Client: My target is a DUF1330 domain-containing protein from Pseudomonadota, possibly just one domain of it.

Target sequence: MSDKVYVIANFEISNSEEFRNYEKGFFGILKKHGGEFITFDDTPEKIEGEELKGRVAMWTFNSKNEFDSWYNDEEYQKLSKDHRHPNSVMHNLSVIKSLG

Starting antibody Fv: VH: EVQLVESGPALVKPTQTLTLTCSFSGFSLSFIQLEASWIRQPPGKALEWLALIEEIFRKDYITYSSSLKTRLTISKDTSKSQVVLTMTNMDPVDTATYYCARVRYNSIDSDDAAELWGRGTLVTVSS VL: QPVLTQPPSASGTPGQRVTISCSGSSSNKGIDGVSWYQQVPGTAPKLLIYGNNKRPSGVPDRFSGSKSATSASLAISGLQSEDEADYYCAAWESDDGDALVFGGGTKLTVL

Backbone model:
């Protein structure tokens, strides 16, 4: 029985060099909270509907509680404030339940 | 368990090109995050960093020792779980044990370090 | 070429505390991300300290690291005979991008 949740993000990167500092720190903090990266695509192919803008990325946590601990982690918030927020435009960041 | 193994020639003549391969085992080379470095140590002397290759989100970043960069090329072959170093115009002063290492990745506190080392391979440059 | 300076040798007796210093070559350049490596002769280096003062799993807490703006120190408390080895500091150069620089090494003798 899994309480696993999936995280989906769609965002545009405006300063790739500075955003790389966010990317370099992302995985260590993700692992700290039991998260696992699934995939990303910088050029998703539109089939129907509104076009996604920029990168789509997906990762997972074993539960919503672990997502909350990651998102509210002071190290993550500093990484995000310093390198993600000023260098990207977030179009969607969502948590999705697993089928269990 | 994760292991790194260096392979290449034990003996090289002056002016020849050295090619060294670092093979990773027990570790999936995810193109999400890969960091590998080459370091050498002449007999009885200090460690000397040579090159770093970082891949994250399918973008490669390569840094070379400033004093040696015209002689060095680092690349990766993810299908073989390998990182390759090429060093041109070898000279007897380049005789050393060559190590590959996996670098710990974290940009927040500058925590990068060579966390896992291969056993090293001795390369002797002699005529 | 940036240089990290270490004393070439150090010594102590079992049970003592020994410190090994690591100093940067420029007063206007800080060192950061300091790591320390132990190398028993004939073997590959082993990571002891990363991020200035953090220990990887499996490294005894008698090894500790500290840092000031331009220097760093490795301390070994409760010195043991198996601590006899070469010790290297390393740091990233902030002015030249992400370049890893090693110190000259310190040979620790346990008397």
């Amino acid at each position: 029985m899994s309480d696993k949740v999936y995280v989906i993000a769609n965002f545009e990167i405006s300063n790739s060099e500075e955003f790389r500092n966010y990317e370099k720190g992302f995985f260590g903090i993700l692992k700290k909270h039991g998260g696992e990266f699934i995939t990303f695509d910088d050029t998703p192919e539109k089939i129907e509907g509104e076009e996604l803008k920029g990168r789509v990325a997906m990762w997972t946590f074993n539960s919503k509680n672990e997502f909350d601990s990651w998102y509210n982690d002071e190290e993550y918030q500093k990484l995000s404030k310093d390198h993600r927020h000023p260098n990207s435009v977030m179009h969607n960041l969502s948590v999705i339940k697993s089928l269990g | 368990e994760v292991q790194l193994v260096e392979s290449g020639p034990a003996l090289v003549k002056p002016t020849q090109t050295l090619t060294l391969t670092c093979s990773f085992s027990g570790f999936s080379l995810s193109f999400i995050q890969l960091e590998a470095s080459w370091i050498r140590q002449p007999p009885g002397k200090a460690l000397e960093w040579l090159a770093l290759i970082e891949e994250i989100f399918r973008k490669d970043y390569i840094t070379y020792s400033s004093s040696l960069k015209t002689r060095l090329t680092i690349s990766k072959d993810t299908s073989k779980s390998q990182v390759v170093l090429t060093m041109t115009n070898m000279d007897p002063v380049d005789t050393a044990t060559y190590y590959c290492a996996r670098v710990r990745y974290n940009s927040i506190d500058s925590d990068d370090a060579a966390e896992l080392w291969g056993r090293g391979t001795l390369v002797t440059v002699s005529s | 070429q940036p240089v990290l300076t270490q004393p070439p040798s150090a010594s102590g007796t079992p049970g003592q505390r020994v410190t090994i210093s690591c100093s940067g070559s420029s007063s206007n350049k800080g060192i950061d991300g300091v790591s320390w490596y132990q190398q028993v002769p004939g073997t590959a280096p082993k990571l002891l300290i990363y991020g200035n003062n953090k220990r990887p799993s499996g490294v005894p807490d008698r090894f500790s690291g500290s840092k000031s703006a331009t220097s760093a120190s490795l301390a070994i408390s409760g010195l043991q005979s198996e601590d006899e080895a070469d010790y290297y500091c390393a740091a990233w150069e902030s002015d030249d991008g992400d370049a890893l620089v090693f110190g000259g090494g310190t040979k620790l003798t346990v008397l």

Where is the site?

Consultant: It spans helices, around R20, K24, F27 and L79, and strands bearing F37, F40 and R55. Numbering runs sequentially along each chain, VH and VL included. However plausible, the structures and binding effects here are computed, not measured. Each step is compared with the incumbent, the best design so far.

Client: What does VH S107->V do in CDR-H3?

Consultant: Computed binding holds about level, so the starting design stays. Valine still touches target K24, but backbone hydrogen bonds from VH 107 to target G25 and VH Y105 to K24 disappear. Neither seems essential.

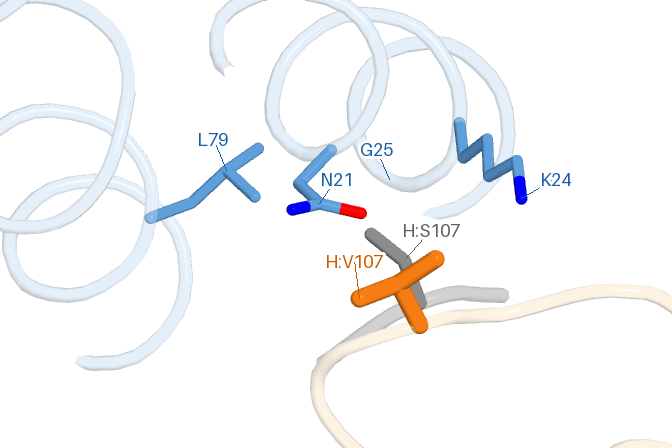
VH S107->V near target K24 and G25, with the old side chain gray, the new orange and target residues blue. Only one of the repeated predictions is pictured each time, with dashes for its possible hydrogen bonds; the text goes by what most predictions agree on, which may be fewer bonds.

Client: And VH I32->L/Q33->V, in CDR-H1?

Consultant: Predicted affinity rises, making this the incumbent. Both positions still contact target F27, and leucine adds F40 to isoleucine's contact with F37. VH E35 gains a salt bridge to target K24, while VH Y105 loses its backbone hydrogen bond there. Nonpolar side chains plausibly suit this aromatic patch, but neither mutation can be credited alone.

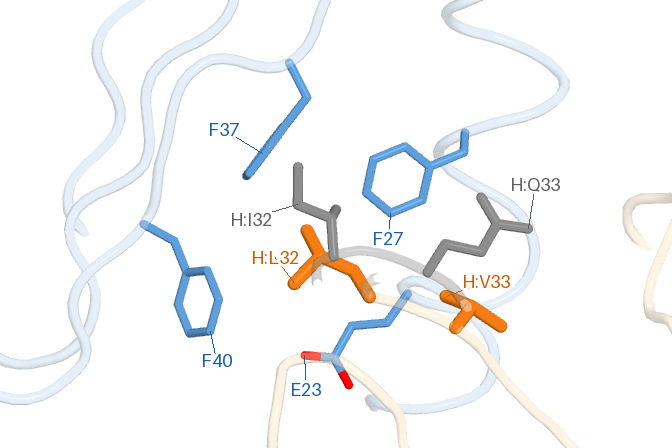
VH I32->L/Q33->V with target F27, F37 and F40.

Client: What about VH I56->Y, in CDR-H2?

Consultant: The modelled interaction gets weaker. Isoleucine rests against target R20, E23 and K24; tyrosine loses R20. A compact, branched side chain may fit better between these long ones.

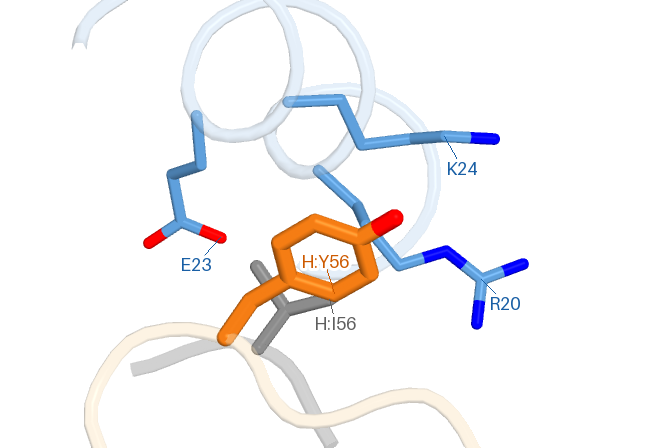
VH I56->Y with target R20, E23 and K24.

Client: How does VH R58->E/Y61->N fare in that loop?

Consultant: It is a poorer predicted binder. Glutamate keeps arginine's contact with target F40, but asparagine hardly reaches R20, where tyrosine rested. The binder shifts, losing the VH L32 contact with target F27 and the VH E35 bridge to K24, though VH S107 gains a hydrogen bond to target N21's backbone. Either mutation could be responsible.

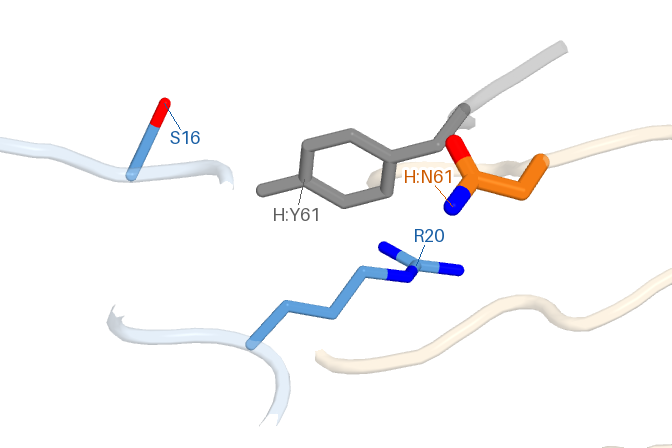
VH Y61->N with target S16 and R20.

Client: What happens with VH L32->R?

Consultant: Computed binding goes down sharply, and the complex has no reliable placement. Leucine lies against target F27, F37 and F40, a greasy surface that probably accommodates a long, charged side chain poorly.

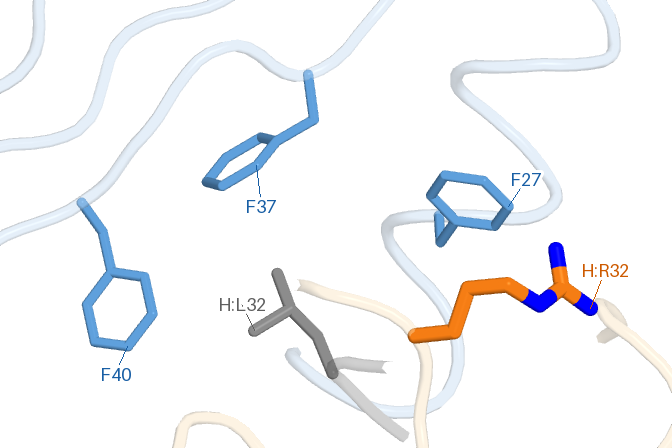
VH L32->R with target F27, F37 and F40.

Client: And VH S110->Y, in CDR-H3?

Consultant: This is expected to be a stronger binder and becomes the incumbent. Neither serine nor tyrosine touches the target consistently at this stage, so the contacts leave the gain unexplained.

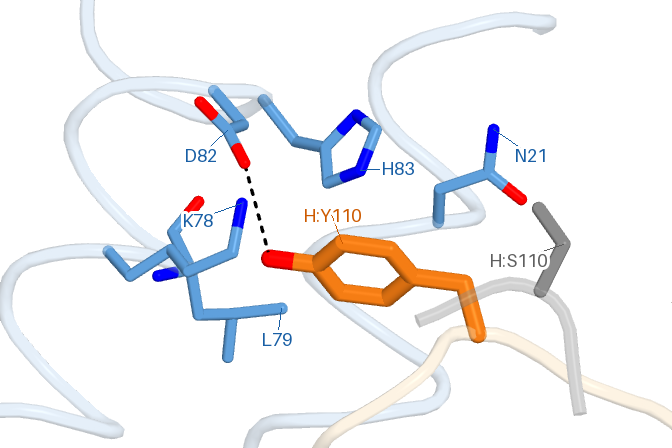
VH S110->Y with target K78, L79, D82 and H83.

Client: What does VH Y110->Q make of that position?

Consultant: Predicted affinity is essentially unchanged, and tyrosine stays. Glutamine hydrogen-bonds to target D82 and H83, and VH S107 gains a hydrogen bond to target E75. Exposed polar groups already bond with water, which may explain the lack of net benefit.

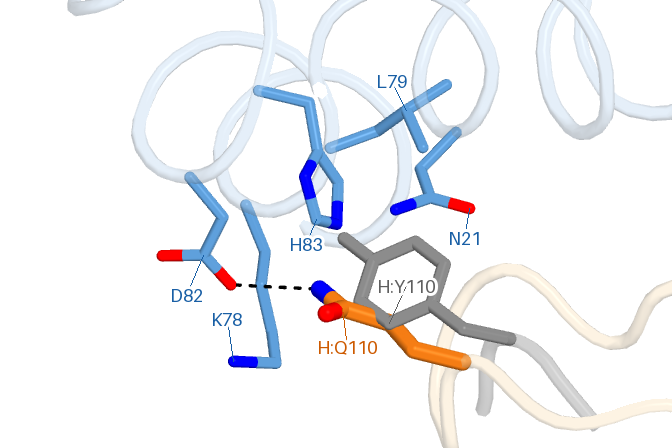
VH Y110->Q with target D82 and H83.

Client: How about VH L32->E?

Consultant: The modelled interaction gets much weaker, with no dependable binding geometry. Leucine's contacts with target F37 and F40 apparently cannot be replaced by either charge, suggesting this position needs a hydrophobic residue.

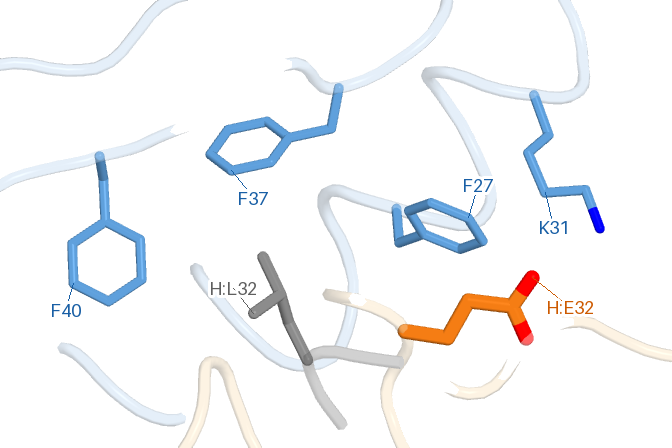
VH L32->E with target F27, F37 and F40.

Client: And VH Y61->S?

Consultant: Computed binding goes down. Serine only grazes target R20; VH E54 also loses its salt bridge to R20, and VH Y105 its contact with target G25. As with asparagine, a small side chain seems unable to support the arginine as a broad ring does.

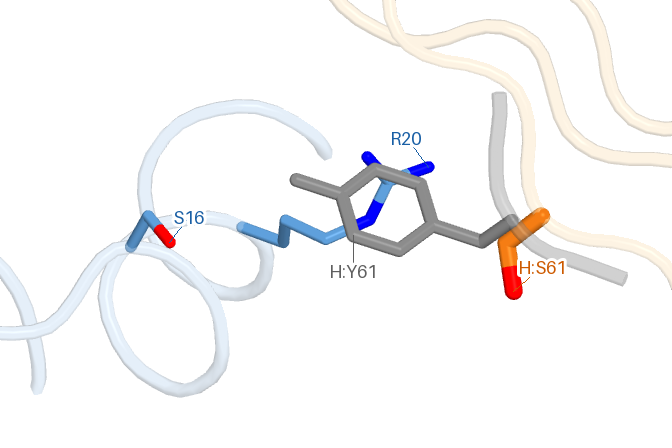
VH Y61->S with target S16 and R20.

Client: What comes of VH E54->T, in CDR-H2?

Consultant: Predicted affinity falls steeply, leaving the binder's position uncertain. Glutamate forms salt bridges with target R20 and K24, which short, neutral threonine cannot supply.

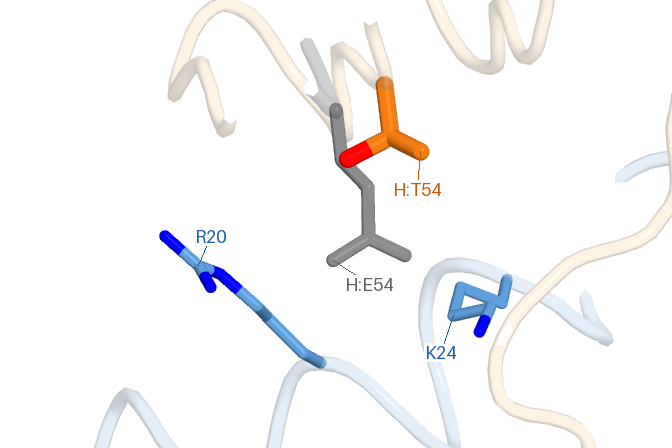
VH E54->T with target R20 and K24.

Client: And VH F57->K, in the same loop?

Consultant: That is a far poorer predicted binder, without a trustworthy fit. Phenylalanine nestles against target E23, F37, F40 and R55. Lysine probably forfeits that aromatic packing while bringing positive charge near R55.

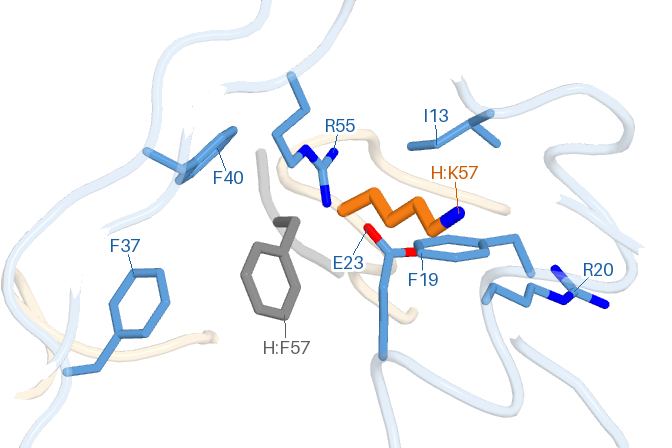
VH F57->K, laid onto the earlier design's pose, with target E23, F37, F40 and R55.

Client: What about VH F57->Q?

Consultant: Computed binding again goes far down, and no convincing arrangement emerges. Glutamine is neutral, so charge alone cannot explain both results. The likelier common cause is losing the hydrophobic ring against target F37 and F40.

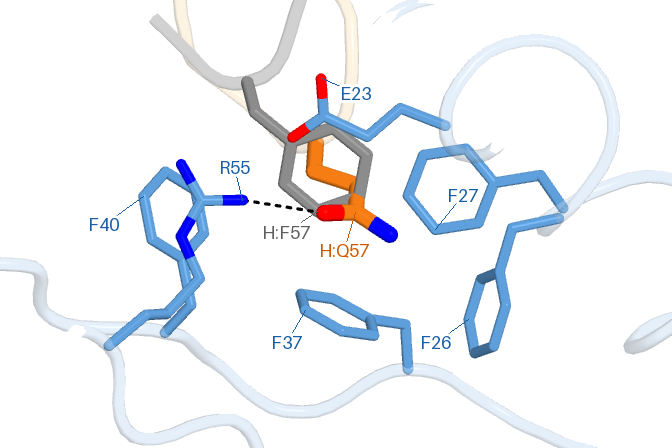
VH F57->Q with target E23, F37, F40 and R55.

Client: How does VH E54->D turn out?

Consultant: It is expected to be a much weaker binder, with its placement in doubt. Aspartate keeps the charge but is one methylene shorter. Taken with threonine, this suggests that bridging target R20 and K24 takes both charge and reach.

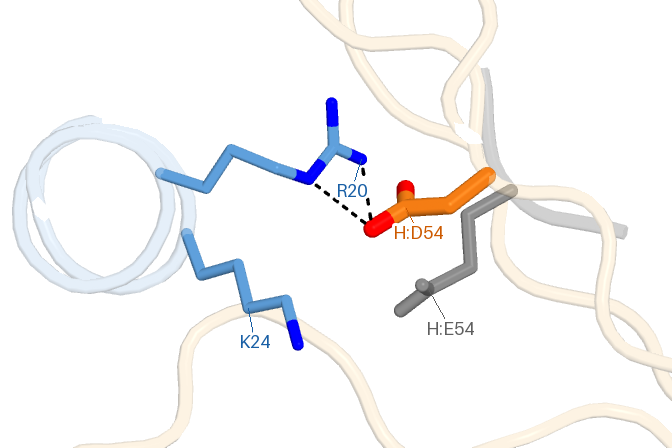
VH E54->D with target R20 and K24.

Client: And VH E35->D, in CDR-H1?

Consultant: Predicted affinity falls heavily, and the complex cannot be modelled with confidence. Glutamate forms a salt bridge with target K24; the shorter acid may not get close enough.

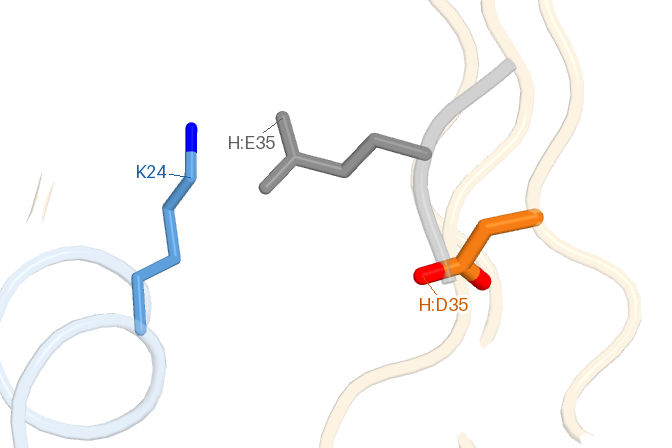
VH E35->D with target K24.

Client: What does VH D60->E do in CDR-H2?

Consultant: The modelled interaction gets stronger, and the mutation joins the incumbent. Neither acid has a lasting target contact. VH V33 now touches target K24, so an indirect adjustment is possible, though unproven.

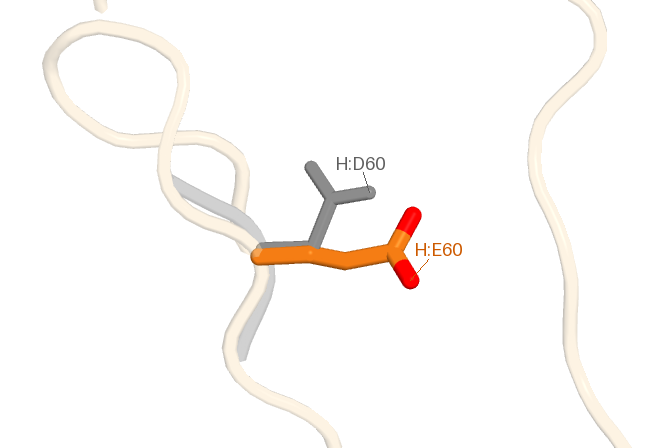
VH D60->E, with no target residue close enough to draw.

Client: And VH E35->W?

Consultant: Computed binding goes down a long way. Tryptophan still touches target K24 but cannot form the salt bridge. The incumbent's contacts from VH V33 to K24 and VH Y110 to target L79 vanish too. Alongside aspartate, this points to a need for a well-placed negative charge.

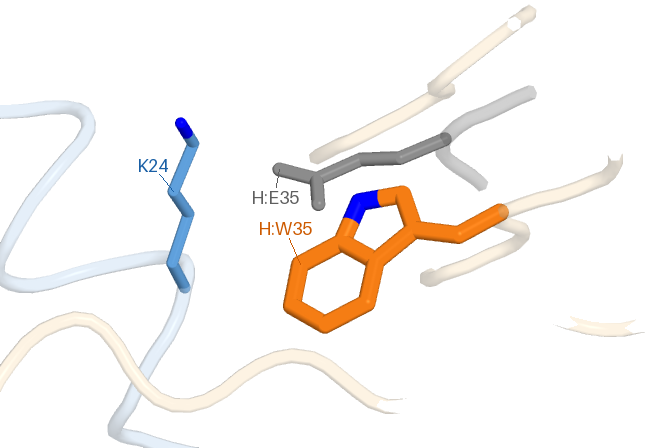
VH E35->W with target K24.

Client: What about VL K54->R, in CDR-L2?

Consultant: This is a better predicted binder and takes over as the incumbent. Both residues are positive and neither steadily touches the target, so the contacts offer no explanation.

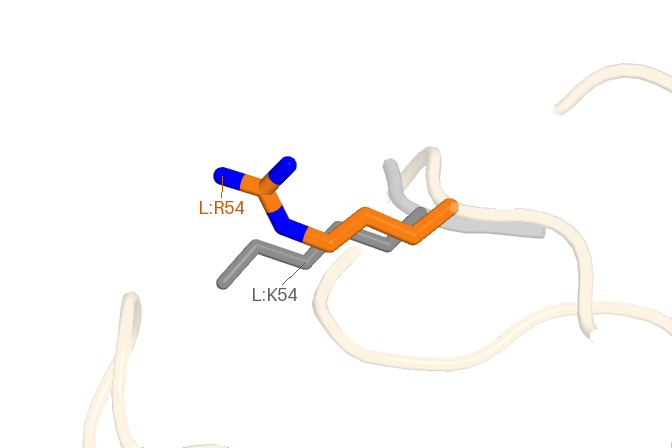
VL K54->R, with no target residue close enough to draw.

Client: Which design is best overall?

Consultant: That one, carrying VH I32->L/Q33->V/D60->E/S110->Y and VL K54->R. Its predicted affinity is far above the start's, and its interface is confidently modelled.

Final design: VH: EVQLVESGPALVKPTQTLTLTCSFSGFSLSFLVLEASWIRQPPGKALEWLALIEEIFRKEYITYSSSLKTRLTISKDTSKSQVVLTMTNMDPVDTATYYCARVRYNSIDYDDAAELWGRGTLVTVSS VL: QPVLTQPPSASGTPGQRVTISCSGSSSNKGIDGVSWYQQVPGTAPKLLIYGNNRRPSGVPDRFSGSKSATSASLAISGLQSEDEADYYCAAWESDDGDALVFGGGTKLTVL

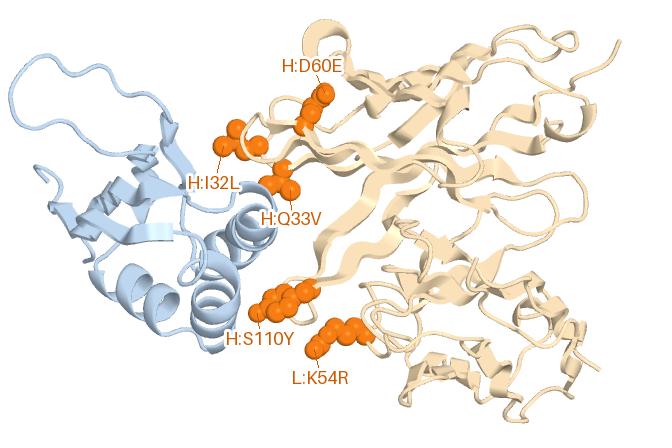
The whole final complex, with the target pale blue, the binder pale orange and side chains differing from the start as orange spheres.

Client: So what does this target want from a binder?

Consultant: The predictions favor a VH-led interface with two kinds of chemistry. Target F27, F37 and F40 want hydrophobic partners: VH L32 and F57, with V33 alongside. Target R20 and K24 want acids with glutamate's reach, VH E54 bridging both and VH E35 bridging K24, supported by packing from VH I56 and Y61.

CDR-H3 looks more tolerant where tested. VH Y110 ends up against target K78, L79, D82 and H83, yet glutamine does about as well at its step. VH E60 and VL R54 are favored without direct contacts.

For predicted binding, avoid charge at VH 32, polar replacements for VH F57, shortening or neutralizing VH E35 or E54, tyrosine at VH 56 and small side chains at VH 61.